# Nanobody mutants against a Streptomyces peptidase inhibitor

The target was a peptidase inhibitor from Streptomyces.

Target sequence: MKRKLALATGALSLSVTALVGFGPTAQADNGACPANSFCLFQHDNYEGGRAVFTKTTRHLGDHKFSNGVKVGDNASSMINNMGKAVALYEHGDCTGKHYNAAKESSDRDFSNNGFDNIASCLVVS

Starting nanobody, numbered sequentially along the chain: DVQLQASGGGSVQAGGSLRLSCVASQNISRFHAMGWYRQVPGSQRERVALIDNQGTDYAGSVEGRFTISRDNAKNSIYLQMNNLKPEDSAVYYCRAIYRGVYWGQGTQVTVSS

Folding the sequences together gives this model.
Amino acid sequence: MKRKLALATGALSLSVTALVGFGPTAQADNGACPANSFCLFQHDNYEGGRAVFTKTTRHLGDHKFSNGVKVGDNASSMINNMGKAVALYEHGDCTGKHYNAAKESSDRDFSNNGFDNIASCLVVS
Amino acid sequence: DVQLQASGGGSVQAGGSLRLSCVASQNISRFHAMGWYRQVPGSQRERVALIDNQGTDYAGSVEGRFTISRDNAKNSIYLQMNNLKPEDSAVYYCRAIYRGVYWGQGTQVTVSS
Repeated sequence: MKRKLALATGALSLSVTALVGFGPTAQADNGACPANSFCLFQHDNYEGGRAVFTKTTRHLGDHKFSNGVKVGDNASSMINNMGKAVALYEHGDCTGKHYNAAKESSDRDFSNNGFDNIASCLVVS
Repeated sequence: DVQLQASGGGSVQAGGSLRLSCVASQNISRFHAMGWYRQVPGSQRERVALIDNQGTDYAGSVEGRFTISRDNAKNSIYLQMNNLKPEDSAVYYCRAIYRGVYWGQGTQVTVSS
């Protein structure tokens, strides 16, 4: 006559399952910027979509962040993990206003340098 | 290859204070940024505070109440949380940006009314 208890604890196994569900996602972030790479991020603070480059790349409007948003005119922060400086340009043909990213540097907010949502070309020195 | 260990969570009443600590296994002066994120069940992690070579940045909901700081000699960052509110209750995670993105284990903060 005492079987009711075990079935009520079925909810406990559900609770345990919920706790485990977040582990891989929390650790499986794709890295901010690989070694020897230049990275652009859609939002300030290295957040949002990420685009990774290893060489001079024109017409960033033809490239997409990891979340599918167009890169050109939509980048707000950067990490330069290259051993070389990278120049960013306003226009896709690498003309116009420019921004110099020193080797091994980062900028969490391009608006501090008047370059938010502007980059459409990058040139690796 | 970067390990982060967060601590200092606990239970406090509204209006109280807590100080979170996060110690890194490497020299944090080489990191591009470190920060604190928080998560309540069923929601995405949200940025709370970030510190880098350009200074600090805060989520609007905590600005003026929380202060992030860095001690390079101890390879640590801290989050001083003052005037705590029930909506600050969450699991808090330390994050570092170097060659990759690294997360610490969460520390629970619970603020009761």

All structures were computed, and each mutation's effect was inferred from the modelled interface rather than measured.

## 1. D52Q+Y98E+V101S

In the starting binder, D52 (CDR2) formed a salt bridge with target R108. In CDR3, Y98 grazed target C33 and N81, and V101 lay against G31 and A32. The mutant ranked lower and was discarded. It could not be placed reliably on the target; losing a charge pair and nonpolar contact together may explain this.

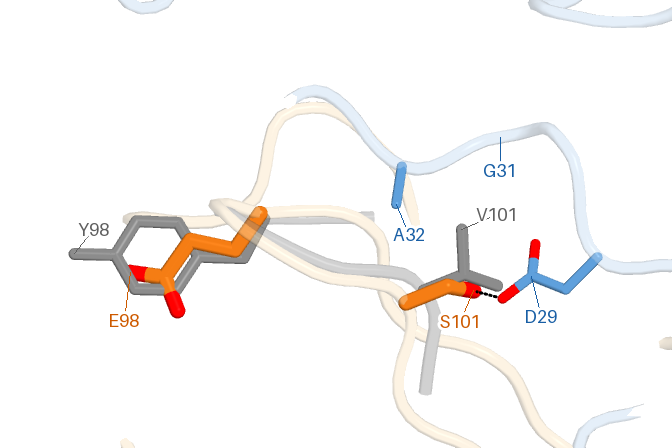
V101S and Y98E with target D29, G31 and A32, with old side chains gray, new ones orange and target residues blue. Throughout, dashed lines are the polar contacts of just the one model drawn; only those that persist from model to model count as bonds in the text.

## 2. Q54R+I97L+Y98R

Binder Q54 (CDR2) hydrogen-bonded to target D107 and the R108 backbone, I97 (CDR3) touched Y46, and Y98 made only glancing contact. The combination was predicted to be tolerated, without gain, and was not kept. In an altered pose, R54 paired with target D107, L97 touched A32 and Y46, and R98 paired with E104 while its backbone bonded to N81. The new salt bridges may simply have offset the lost hydrogen bonds.

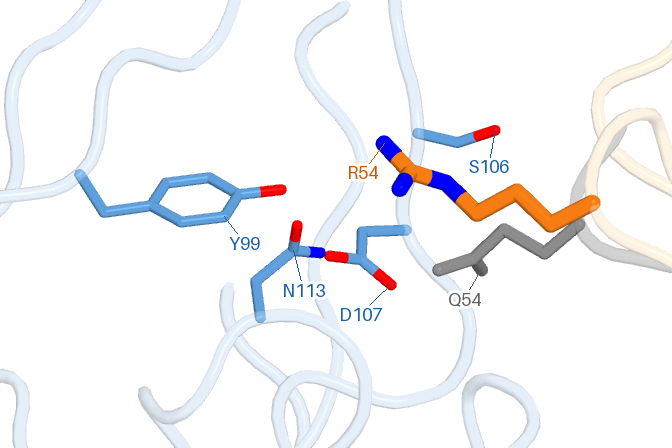
Q54R with target S106 and D107, the old binder overlaid on the new pose.

## 3. R99K

Binder R99 (CDR3) rested against target A35. Lysine left the ranking essentially unchanged, so the starting design was retained. The binder moved, and K99 traded that contact for a salt bridge with target E104, apparently an even exchange.

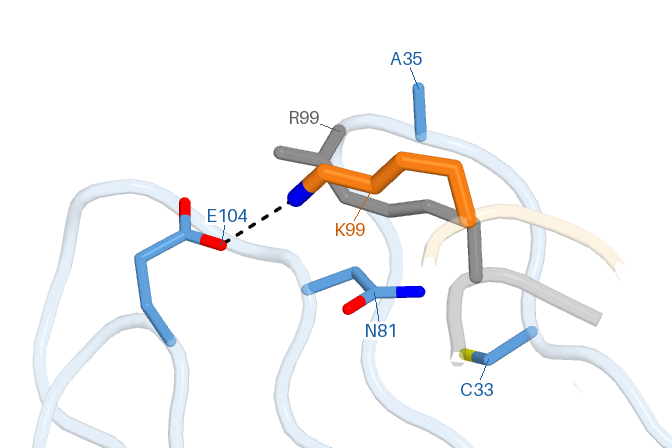
R99K with target C33, A35, N81 and E104.

## 4. Q54W+T56W

In CDR2, Q54 hydrogen-bonded to target D107 and R108, while T56 only brushed R108. The double mutant was a poorer predicted binder and was dropped. No reliable complex emerged, perhaps because bulky indole rings suited this charged patch badly.

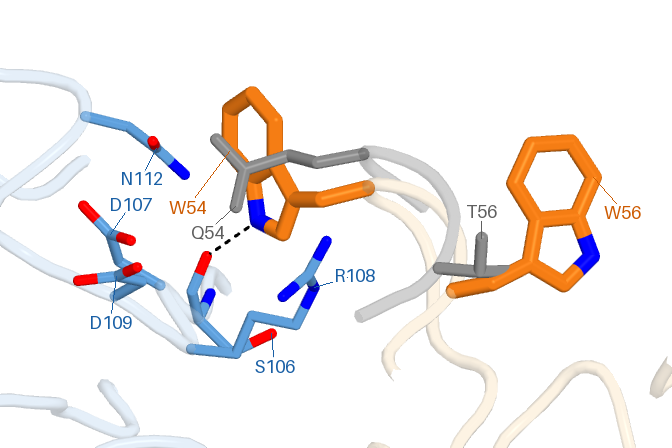
Q54W and T56W with target D107, R108 and D109.

## 5. Y98R+R99Y

Binder Y98 skimmed target C33 and N81, and R99 touched A35. The exchange was predicted to be advantageous and became the best design so far. The R98 backbone bonded to target N81, while Y99 lay against A35 and N81 and formed a main-chain hydrogen bond with C33. A ring at 99 may have seated CDR3 more closely, although the two mutations were not separated.

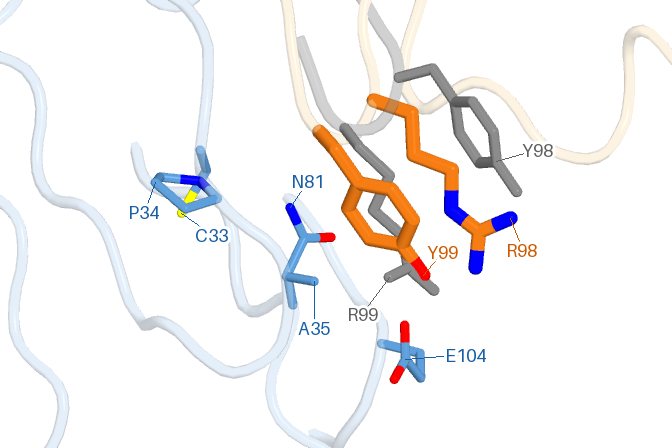
Y98R and R99Y with target C33, A35, N81 and E104.

## 6. G100E

Binder G100 (CDR3) had only marginal contact with target A32. With glutamate the modelled interface improved, and the mutation was carried forward. E100 remained just as marginal, the binder repositioned, and framework Y37 lost its hydrogen bond to target E47. These contacts did not explain the gain.

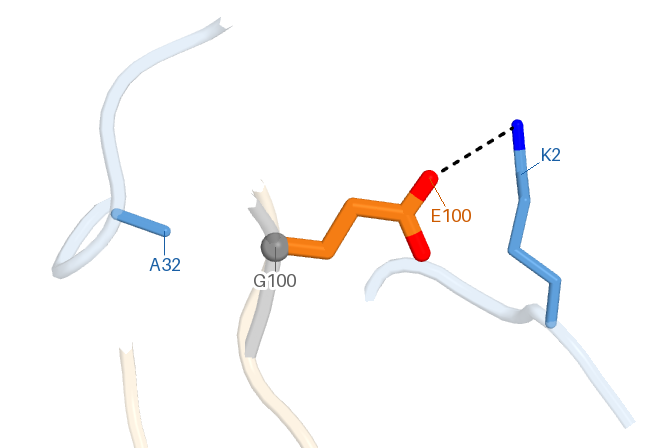
G100E with target K2 and A32, the old binder overlaid on the new pose.

## 7. L50Q+D57T+Y99F

In CDR2, L50 touched target N45 and D57 hydrogen-bonded to it; in CDR3, Y99 lay against A35 and N81. The mutant ranked higher and became the best design so far. In the adjusted pose, Q50 took over hydrogen bonding to target N45, T57 met R108, and F99 kept the ring contacts and bonded to the C33 backbone. Binder R98 gained a salt bridge with target E104, while D52 lost nonpolar contact with R108. Pairing amide with amide at N45 plausibly helped, but the credit could not be divided.

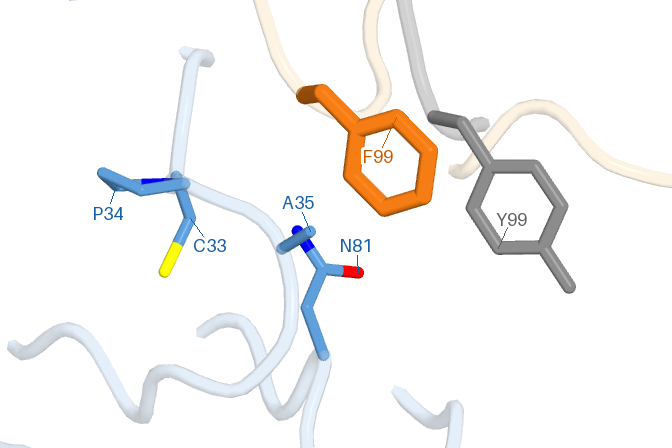
Y99F with target C33, P34, A35 and N81.

## 8. Q50L+F99R

Binder Q50 hydrogen-bonded to target N45, and F99 covered A35 and N81. Restoring both starting residues was expected to reduce affinity sharply, and the mutant was set aside. The binder shifted, leaving L50 against target N45 without a hydrogen bond. R99 bonded to the A32 and C33 backbone and touched A35, but no longer reached N81. Either loss could have been responsible.

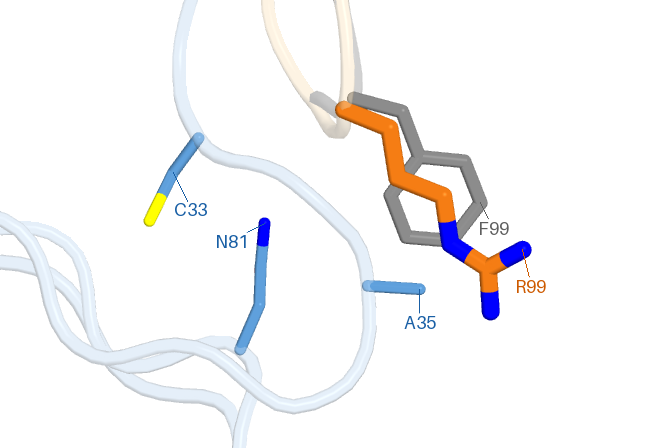
F99R with target C33, A35 and N81, the old binder overlaid on the new pose.

## 9. Q54R

Binder Q54 lay along target D107 and R108, hydrogen-bonding to both. Arginine was predicted to be severely damaging and was rejected. R54 formed a salt bridge with target D107 but lost the bond to the R108 backbone. As the binder moved, its H32 left target S105 and its R98 left E104. Mutant 2 had tolerated R54 alongside other mutations, so the cost probably depended on the surrounding interface.

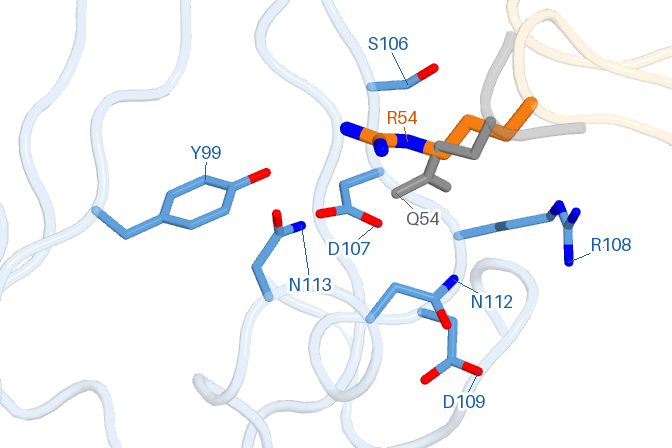
Q54R with target S106, D107, R108 and D109.

## 10. F99Q

The ring of binder F99 rested on target A35 and N81. With glutamine the modelled interface deteriorated markedly, so phenylalanine stayed. In a changed pose, Q99 bonded to the target backbone at A32 and C33 and touched A35, but lost N81; binder H32 also lost S105. Together with mutant 8, this suggested that main-chain bonds could not replace a ring spanning A35 and N81.

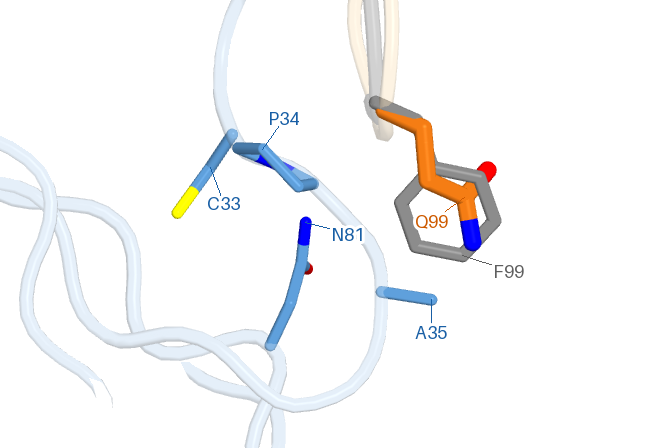
F99Q with target C33, A35 and N81, the old binder overlaid on the new pose.

## 11. Q54N+R98T

Binder Q54 engaged target D107 and R108, while R98 paired with E104 and bonded through its backbone to C33 and N81. The mutant ranked far lower and was discarded. Its placement on the target was uncertain; the shorter side chains may have failed to reach their partners.

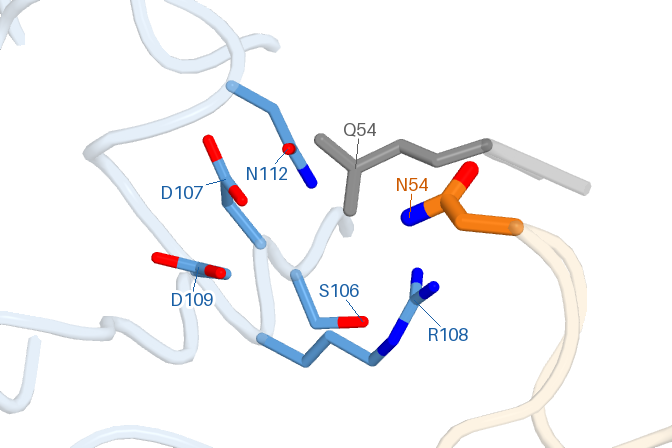
Q54N with target S106, D107 and R108.

## 12. V101F

Binder V101 touched target D29 and G31. Phenylalanine was expected to enhance affinity, giving a new best design so far. F101 lay against target G31, A32 and Y46 and made a main-chain bond with N30, while F99 gained one with A32. The accompanying movement cost some contacts, including the salt bridge from binder R98 to target E104. The larger ring probably compensated by spanning the gap between the target's N30–A32 loop and Y46.

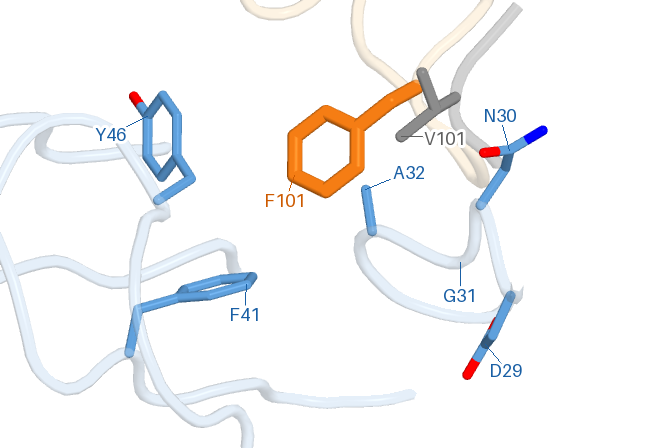
V101F with target N30, G31, A32 and Y46.

## 13. F101Y

Binder F101 contacted target G31, A32 and Y46 and bonded to the N30 backbone. The tyrosine mutant was a poorer predicted binder and was not kept. Y101 hydrogen-bonded to the backbone of target Y46 but lost its nonpolar contact there and the N30 bond. Accommodating the hydroxyl may have displaced the binder.

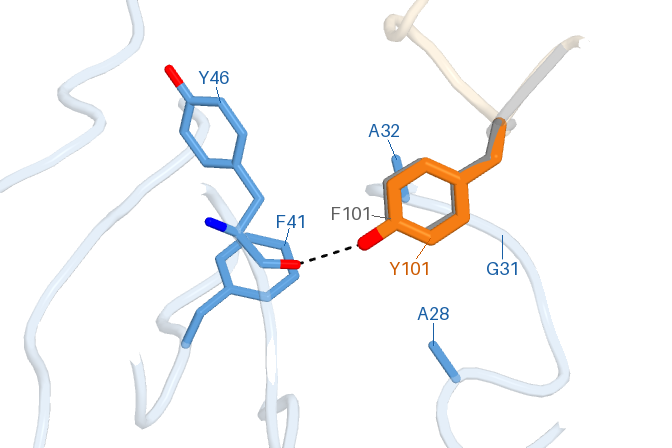
F101Y with target G31, A32 and Y46, the old binder overlaid on the new pose.

## 14. H32F

Binder H32 (CDR1) touched target I79, S105 and S106 and hydrogen-bonded to N81. Phenylalanine was predicted to be damaging, so histidine was retained. In a shifted pose, F32 touched those residues and E104 as well, but could not hydrogen-bond to N81. That polar contact apparently mattered more than broader coverage.

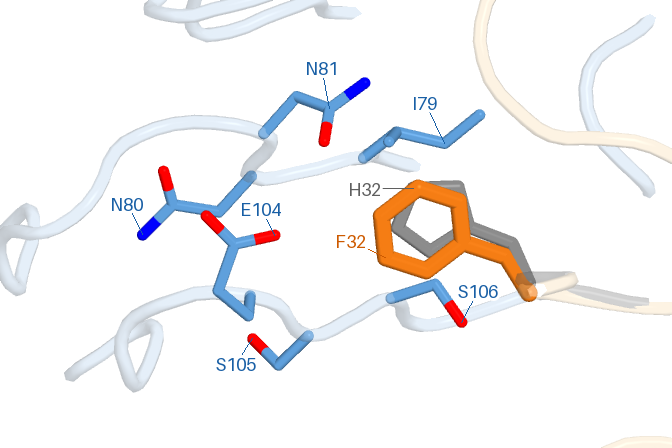
H32F with target I79, N81, S105 and S106, the old binder overlaid on the new pose.

## 15. G55L+F99Y+F101Y

Binder G55 (CDR2) grazed target R108, F99 covered A35 and N81, and F101 reached from N30 to Y46. The modelled interface deteriorated greatly, and the mutant was dropped. L55 met target R108, but Y99 lost the main-chain bond to A32 and Y101 the one to N30. The binder moved, and its H32, R47 and Q54 also shed contacts. Y101 probably contributed, given mutant 13, whereas Y99 had been part of an earlier gain.

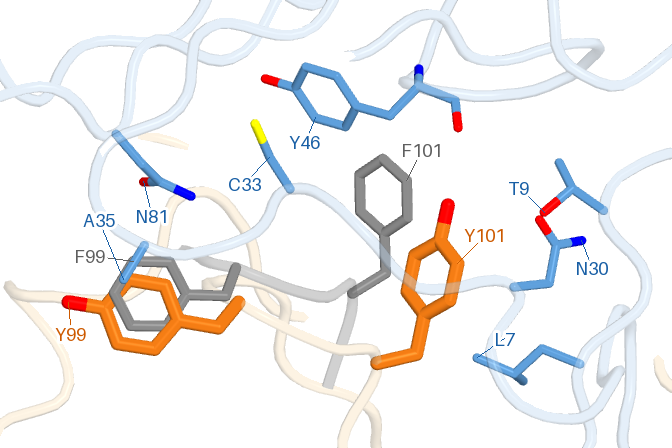
F99Y and F101Y with target N30, A35, Y46 and N81.

## 16. D52S+R98S+E100D

Binder D52 paired with target R108, the R98 backbone bonded to N81, and E100 skirted N30–A32. These mutations were expected to reduce affinity substantially and were rejected. No dependable pose was found. As in mutant 1, removing the D52 charge was a plausible but unisolated cause.

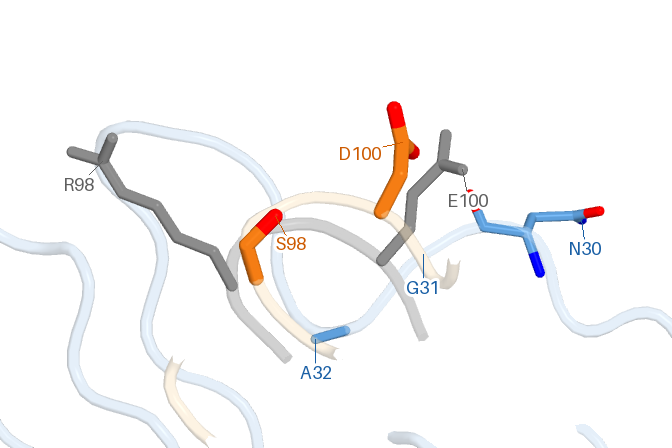
R98S and E100D with target N30, G31 and A32.

## 17. R98H+F101H

Binder R98 bonded through its backbone to target N81, and F101 lay against G31, A32 and Y46. The mutant ranked lower and was set aside. H98 lost the N81 bond, while H101 kept the main-chain bond to target N30 but left G31 and Y46. The smaller, more polar ring may have filled this site less well, though either mutation could have been costly.

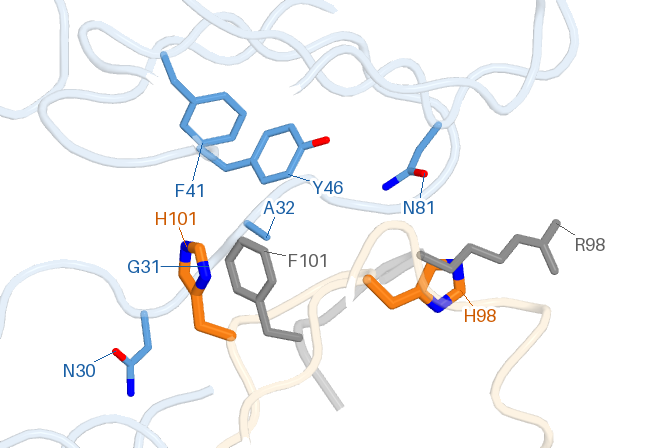
R98H and F101H with target N30, A32, Y46 and N81.

## 18. D52W+G55S

Binder D52 formed a salt bridge with target R108, which G55 scarcely reached. The mutant was a much poorer predicted binder and was discarded. In a displaced pose, W52 lay against target R108, S55 found no stable partner, and Q54 lost its nonpolar contact with R108. An aromatic ring seemed a poor substitute for the charge pair, although G55S may have contributed.

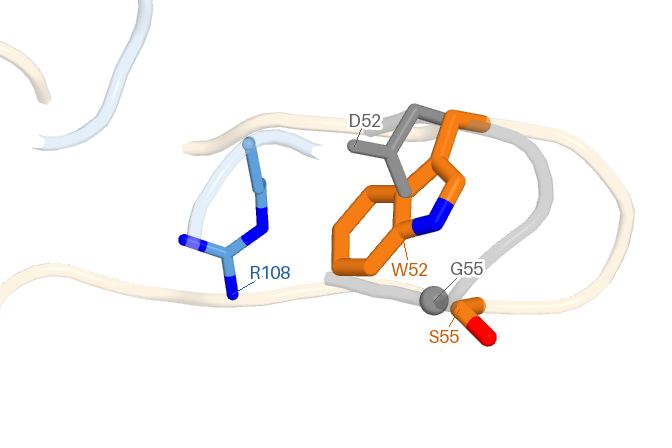
D52W and G55S with target R108.

## The final design and the target's preferences

Mutant 12 was the best overall, carrying L50Q+D57T+Y98R+R99F+G100E+V101F. It ranked far above the starting nanobody, and its interface was predicted with confidence.

Final sequence: DVQLQASGGGSVQAGGSLRLSCVASQNISRFHAMGWYRQVPGSQRERVAQIDNQGTTYAGSVEGRFTISRDNAKNSIYLQMNNLKPEDSAVYYCRAIRFEFYWGQGTQVTVSS

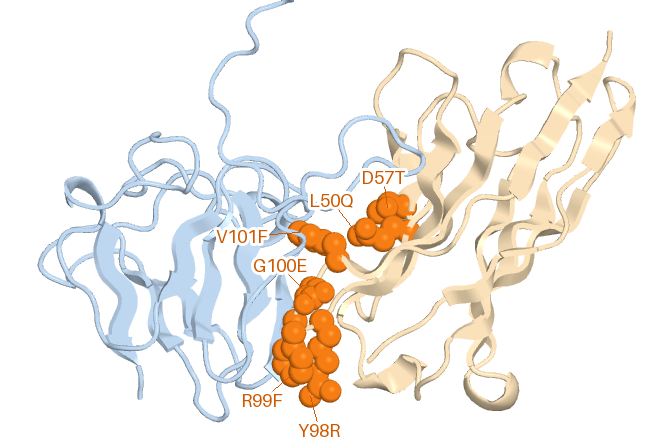
The final complex, with the target pale blue, the binder pale orange and side chains that differ from the start as orange spheres.

The predictions favored a CDR3 bonded main chain to main chain with the target's N30–C33 loop, with phenylalanine at 99 against target A35 and N81 and at 101 against G31, A32 and Y46. Binder I97 also touched Y46. R98 and E100 accompanied gains, but their side chains had no clear final role.

Elsewhere, the predictions favored polar partners: binder H32 for target N81, Q50 for N45, and D52 and Q54 for R108, with T57 alongside. Framework R47 paired with target E47 but was never varied.

Single mutations argued against glutamine at binder position 99, tyrosine at 101, phenylalanine at 32 and, in the improved interface, arginine at 54. Combined mutations suggested, less certainly, avoiding loss of the D52 charge and bulky residues at 54–56. A new salt bridge or broader contact was no guarantee of a gain when it displaced an existing hydrogen bond.